Tuning a nanobody against a DUF2380 protein

The starting design is a nanobody that sits against strands and neighbouring loops of a DUF2380 domain-containing protein from Methylocystis bryophila. All structures and binding outcomes here are computed, not measured.

Target: MEEQLRKACQCVALILALSTVAMRADALEPISITVLDFDYSDSSGEPQDQKAIHEARLGEFAERIRAALAGSGAYRVVAAACPATPCSAKAFAPEELFVIARRAGAKLMLFGGLHKMSTLVQWGRVELIDVDENRLLDDRHLTFRGDDEQAWRRAADYVSQKLIKQAEAKEPRQ

Starting nanobody: QVQLVESGGGLVQAGGSLRLSCAASGSVRKFYISGWYRQAPGKQRELVAAILKDGVRIYADSVKGRFTLSRDNAKNTVYLQMNSLKPEDTAVYYCNVYSEREYWGQGTQVTVSS

Structure prediction before any mutation:
């Protein structure tokens, strides 16, 4: 105990060296993540058939998140090999999704869904899972106004920005 | 296993007030999104009001300033205070709640007479 205090008092230069090593260690590797397909539901009661438009936007929503995470340098996006499309939480049991994520080599799994309440307001739920520990790391609800291409892009950007900030602010899992 | 029980509907004169309640029974964890829809005969269902997880409240333009949505988390209950009622507010009102999944009430009739 006193031996550790003596060594701590002896070296200002050692403190500076430890600081630089610690900062290098924090930037070692991007975290592998698989971004699954998202689910969609619509309780608005609007009469027009919007299924094909929403399916296309949902695909673009997922791809925009994948591209943003890959471009950030904080994540390595890995593709999931699924036996069916969509590769989503509604289509597969949770146990199956974990197997798919592990097979892809992902440490993290992102999935969720969007929901239309009306043309004025939609919401989504996005869950981030630690695949190895089977642990929910983040359960994020988002809302956005409008049901057009720009509104869906802003929603994807919001999710991506939160994930990138989370990786940059939190401890690197090593 | 969650049931939503709506109450507070009825007949009221134009300009009057009603307070709708929606209480969840059973084991419900947490309301993430909750609100009210309404549907008048021959019309499409519309969102009236919603309260989001962060507490933000959204109202249809037709009810802004007249209706107030509130939530009592201890009682798992959502309230819709309806003031300055108009005949156009006549509809069946449905409670809608999102927790682990979506739940709907059976509906309560609100009738506003001239």
């Amino acid at each position: 105990m006193e031996e550790q205090l003596r060594k701590a008092c002896q070296c200002v230069a050692l403190i500076l060296a430890l600081s630089t090593v610690a900062m290098r260690a924090d930037a070692l590797e991007p975290i592998s993540i698989t971004v699954l397909d998202f689910d969609y539901s619509d309780s608005s009661g609007e009469p027009q058939d919007q299924k094909a438009i929403h399916e296309a936007r949902l695909g673009e929503f997922a791809e925009r998140i994948r591209a943003a995470l890959a471009g950030s340098g904080a994540y390595r996006v890995v593709a999931a090999a699924c036996p069916a499309t969509p590769c989503s939480a509604k289509a597969f049991a949770p146990e199956e999704l974990f197997v798919i994520a592990r097979r892809a080599g992902a440490k993290l799994m992102l999935f969720g869904g969007l929901h239309k309440m009306s043309t004025l307001v939609q919401w989504g739920r996005v869950e981030l899972i630690d695949v190895d520990e089977n642990r929910l790391l983040d359960d994020r609800h988002l809302t956005f106004r409008g049901d057009d291409e720009q509104a869906w892009r802003r929603a994807a950007d919001y999710v991506s920005q939160k994930l990138i900030k989370q990786a940059e602010a939190k401890e690197p899992r090593q | 296993q969650v049931q939503l029980v709506e109450s507070g509907g009825g007949l009221v004169q134009a300009g009057g007030s009603l307070r709708l309640s929606c209480a969840a029974s059973g084991s419900v964890r947490k309301f993430y999104i909750s609100g009210w829809y309404r549907q008048a005969p021959g019309k499409q269902r519309e969102l009236v009001a919603a309260i989001l997880k962060d507490g933000v409240r959204i109202y249809a333009d037709s009810v802004k300033g007249r209706f107030t949505l509130s939530r009592d988390n201890a009682k798992n209950t959502v309230y819709l205070q309806m003031n300055s009622l108009k005949p156009e507010d006549t509809a069946v009102y449905y409670c809608n709640v999102y927790s682990e999944r979506e739940y709907w009430g059976q509906g309560t009739q609100v009738t506003v007479s001239s």

Numbering runs sequentially along each chain, not by an antibody scheme. In the binder's CDR1, Y32 rests on target H141 and I33 on target M117 and W123. L52 in CDR2 meets target T143, and Y98 in CDR3 meets target W123. In the framework, Y37 and R45 hydrogen-bond to target S43, Y37 also holds target M117, and L47 lies against target M117 and S118. This is the first working design, the reference against which mutants are judged.

Binder I33 touches target M117 and W123, while I58 in CDR2 grazes target V121 and R145. Does the I33→F, I58→V mutant bind more tightly? No, predicted binding is essentially unchanged. F33 adds target H115 and V58 settles on target V121, but the pose shifts and binder Y37 loses its bond to target S43. Gains and losses may cancel.

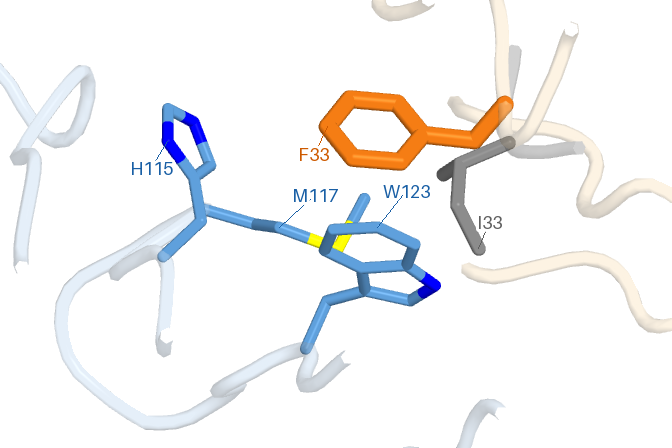
I33→F beside target H115, M117 and W123, with the old side chain gray, the new one orange and target residues blue. Dashes in these pictures mark polar contacts in a single prediction; only those that persist from model to model count as bonds in the text.

Binder Y32 rests on target H141. Does Y32→V raise binding? It doesn't; computed binding is flat. Valine still touches H141, so this contact apparently needs no ring.

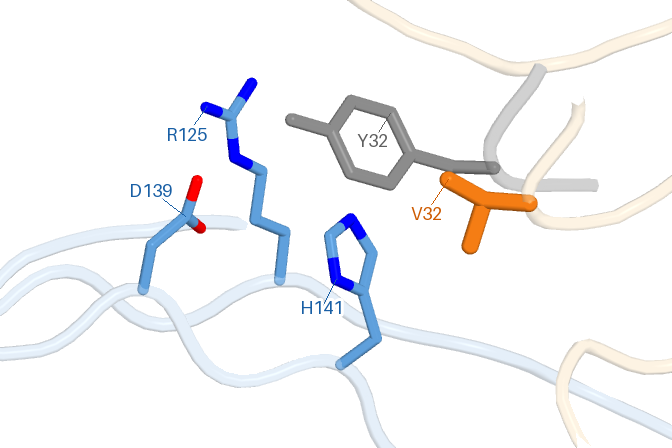
Y32→V beside target R125, D139 and H141.

If only improvements are worth keeping, does Y32→S, at the same contact with target H141, qualify? It doesn't; predicted binding drops sharply. No reliable pose emerges. Small, polar serine may offer too little packing surface, at least with its present neighbours.

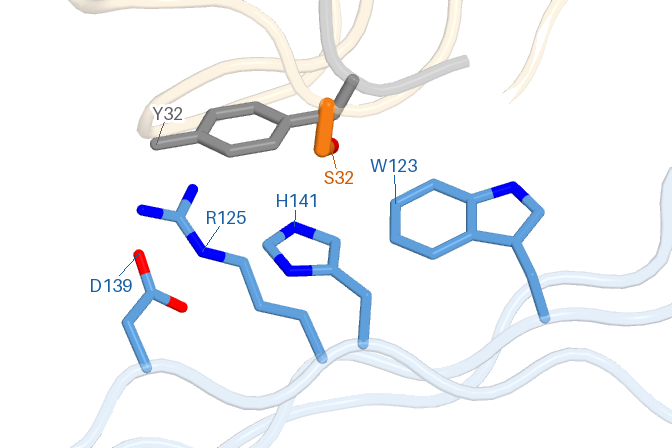
Y32→S beside target W123, R125, D139 and H141.

Binder Y98 leans on target W123. How would Y98→L change engagement? It greatly weakens modelled engagement, leaving the binder's placement uncertain. Leucine is hydrophobic too, which suggests that the broad, flat ring is what matters.

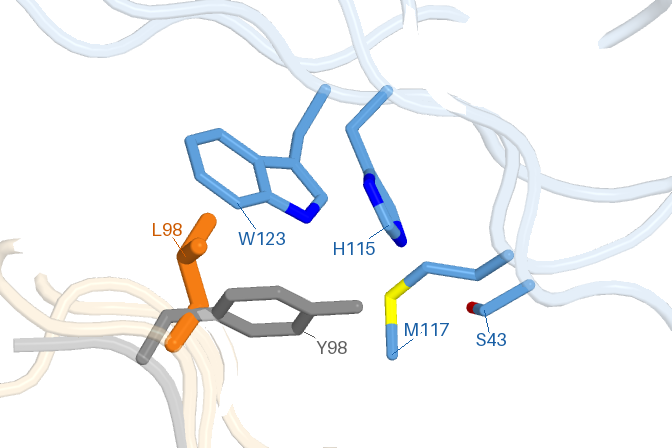
Y98→L laid onto the earlier pose, with target S43, H115, M117 and W123.

Do I58→T and Y98→T, replacing a glancing contact with target V121 and R145 and the ring against target W123, affect binding? They seem to: predicted binding is far weaker. The mutant finds no convincing pose. Losing the ring again is a plausible cause, though position 58 may contribute.

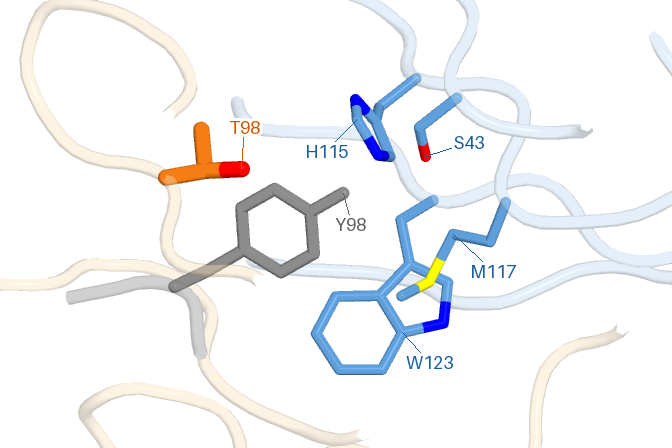
Y98→T beside target S43, H115, M117 and W123.

Binder Y32 lies on target H141, which K53 in CDR2 only brushes. How should Y32→S with K53→A rank against the working design? Level with it, by prediction. Both small residues touch H141, and binder W104 reaches target S43. Alanine at 53 thus makes the serine tolerable, although the contacts do not explain how.

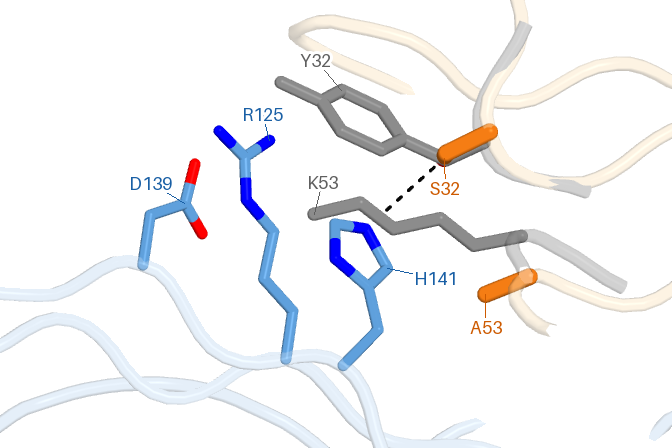
Y32→S and K53→A beside target R125, D139 and H141.

Binder N96, at the base of CDR3, scarcely reaches target M117. Does the N96→F mutant bind more tightly? No; binding is predicted to be weaker. Its pose is unresolved, perhaps because a bulky ring crowds the interface here.

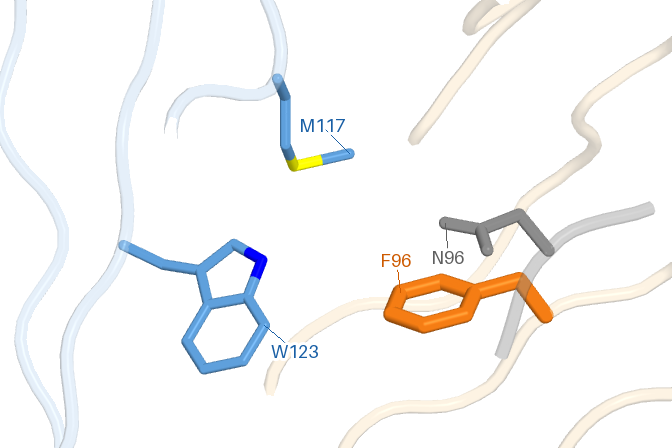
N96→F beside target M117 and W123.

Binder I33 sits against target M117 and W123. Does I33→V raise binding? It does, by a large predicted margin, and this mutant becomes the working design. Valine keeps both contacts, while binder Y98 gains a hydrogen bond to the backbone of target G124 and binder E102 meets target W123. Trimming one carbon may let CDR3 settle closer.

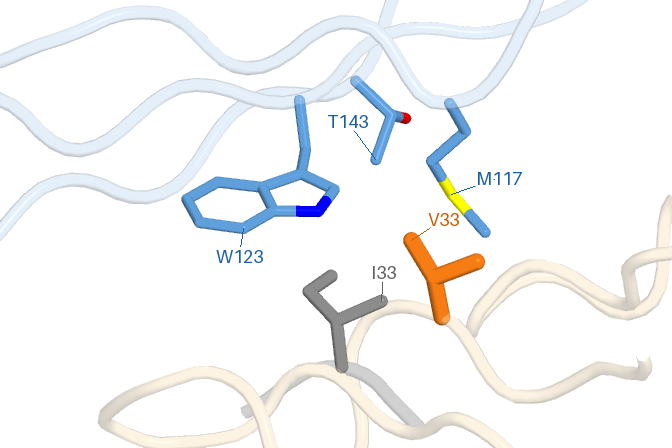
I33→V beside target M117, W123 and T143.

Binder L52 now only skims target V121 and T143, and E100 in CDR3 bonds through its backbone to target R125. Does L52→R with E100→Y qualify as an improvement? It qualifies; predicted binding rises greatly, and both mutations join V33 in the working design.

R52 lies along target W123 and hydrogen-bonds to target T143 and the L142 backbone. Y100 nestles among target A89, K90, F111, G112, G113 and R125 and hydrogen-bonds to target E127. The pose shifts, with binder Y32 gaining bonds to target H141 and the G124 backbone as binder Y37 loses its bond to target S43. Both new side chains pair packing with polar contacts, but this mutant cannot divide the credit.

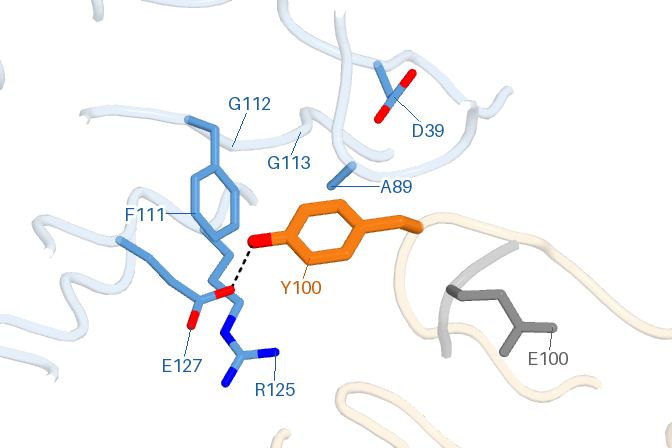
E100→Y, with the old binder laid onto the new pose, among target A89, F111, G112, G113, R125 and E127.

How would Y100→S, at the ring lodged by target F111 to G113, change engagement? It weakens computed engagement severely. Serine keeps only target A89. Its hydroxyl apparently cannot reach target E127, and it has no ring to cover the surface that the glycines leave open.

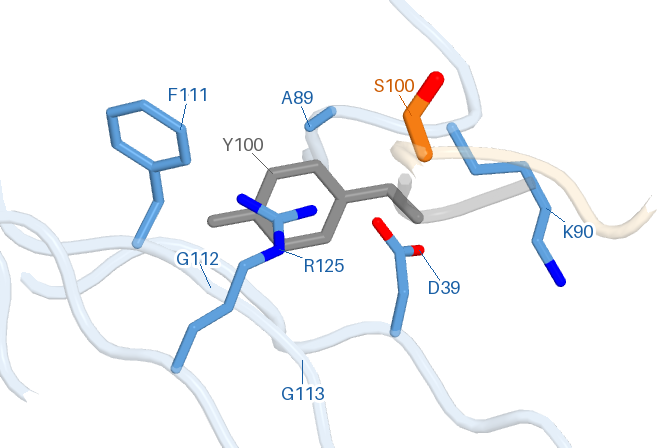
Y100→S among target A89, K90, F111, G112, G113 and R125.

Binder Y98 now rests on target S41 and H115. Does Y98→W affect binding? It doesn't appear to in the prediction, so tyrosine stays. Tryptophan hydrogen-bonds to target S41 and touches target G113, H115 and R125. Alongside the earlier leucine and threonine mutants, this suggests a preference for aromatic rings.

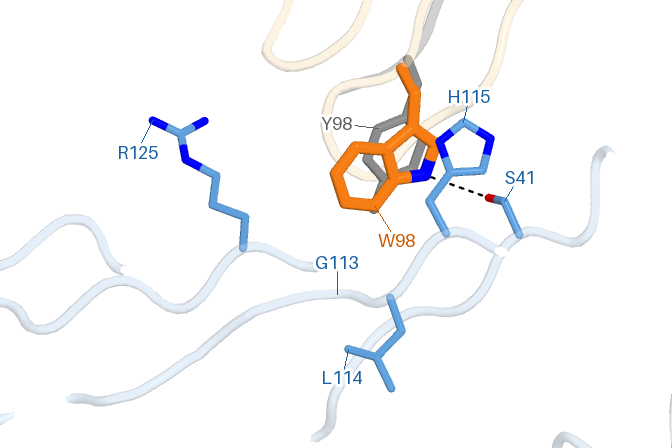
Y98→W beside target S41, G113, H115 and R125.

Binder D54 in CDR2 touches target H141, and S99 in CDR3 grazes target R125. Where should D54→N with S99→I rank? Far below the working design in predicted binding. N54 keeps its contact, I99 finds no lasting partner, and binder Y32 loses its bond to target H141. Either the lost charge or new bulk beside binder Y100 could be responsible.

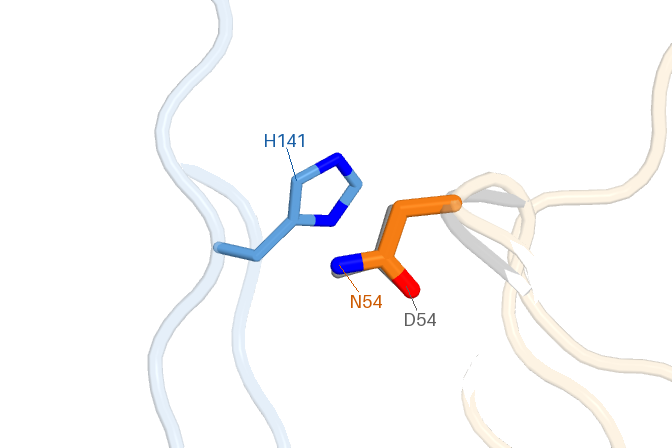
D54→N beside target H141.

Binder R52 spans target W123, L142 and T143. Does the R52→P mutant bind more tightly? No; modelled binding is much weaker. Proline still touches W123 but cannot donate hydrogen bonds, and binder Y32 trades target H141 for other partners. Arginine's bonds probably anchor CDR2, though proline may also strain the backbone.

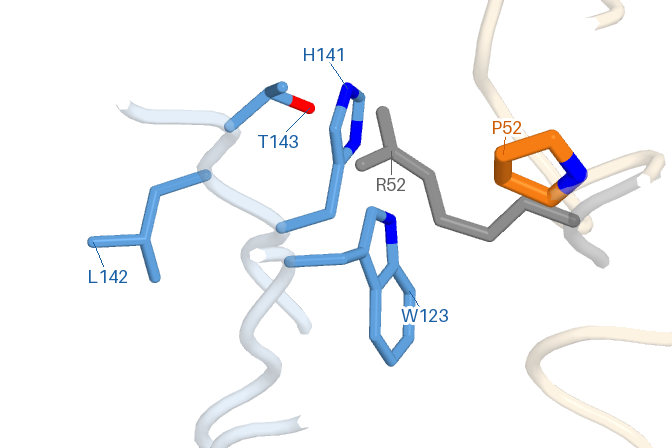
R52→P beside target W123, H141, L142 and T143.

Binder Y32 engages target G124, R125 and H141, while A50 in CDR2 touches target W123. Does Y32→E with A50→I raise binding? It doesn't; it lowers predicted binding steeply, and no dependable pose remains. Glutamate may replace the ring poorly, or isoleucine may crowd W123; the effects cannot be separated.

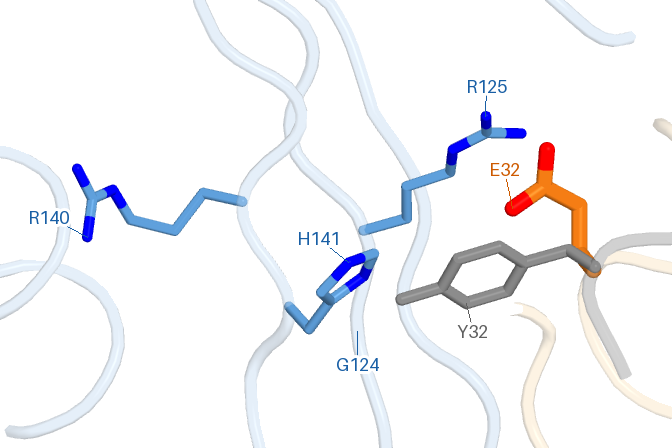
Y32→E laid onto the earlier pose, with target G124, R125, R140 and H141.

Binder I51 in CDR2 hardly meets target W123, whereas Y100 covers the patch around target G112. Does I51→G with Y100→S earn a place? It doesn't; expected binding goes down. G51 remains peripheral, and S100 merely brushes target A89 and K90. The missing ring is the likely cause, though it is unclear why the drop is milder than with Y100→S alone.

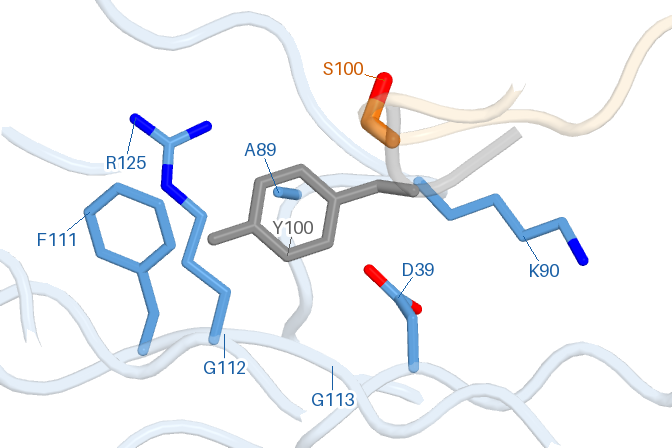
Y100→S with target A89, K90, F111, G112, G113 and R125.

Binder K53 forms a salt bridge with target D139 but also lies near the positive target R125. How would K53→A change engagement? It weakens predicted engagement. Alanine makes no stable contact, so the bridge seems to outweigh the repulsion. Lysine had no such bridge in the starting design, which may be why alanine was tolerated there alongside Y32→S.

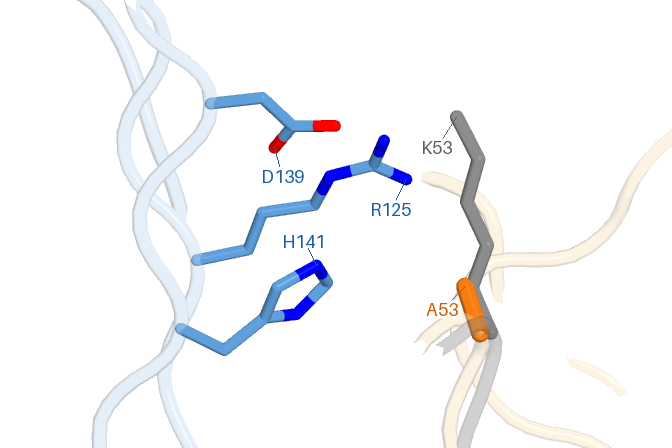
K53→A beside target R125, D139 and H141.

The best design overall carries I33→V, L52→R and E100→Y, and is predicted to bind far better than the start.

Final nanobody: QVQLVESGGGLVQAGGSLRLSCAASGSVRKFYVSGWYRQAPGKQRELVAAIRKDGVRIYADSVKGRFTLSRDNAKNTVYLQMNSLKPEDTAVYYCNVYSYREYWGQGTQVTVSS

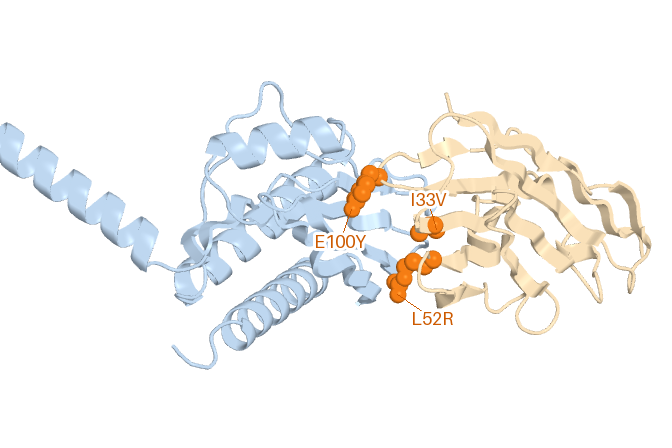
The final complex, with the target pale blue, the binder pale orange and the side chains changed from the start as orange spheres.

The predictions favor a binder that surrounds target W123 and secures the strands on either side. Binder position 100 wants a tyrosine-like side chain that covers target F111 to G113 and bonds to target E127. Position 52 suits a long hydrogen-bond donor such as arginine, reaching target L142 and T143. Position 33 does best with compact valine, 98 with an aromatic ring, and 53, in the final pose, with a positive charge facing target D139. Binder Y32 and D54 sit against target H141, while the framework holds target S43 and M117.

The predictions disfavor serine at 100, loss of the ring at 98, proline at 52 and a bulky ring at 96. Serine at 32 depends on its neighbours, and the pairs D54→N with S99→I and Y32→E with A50→I are best avoided.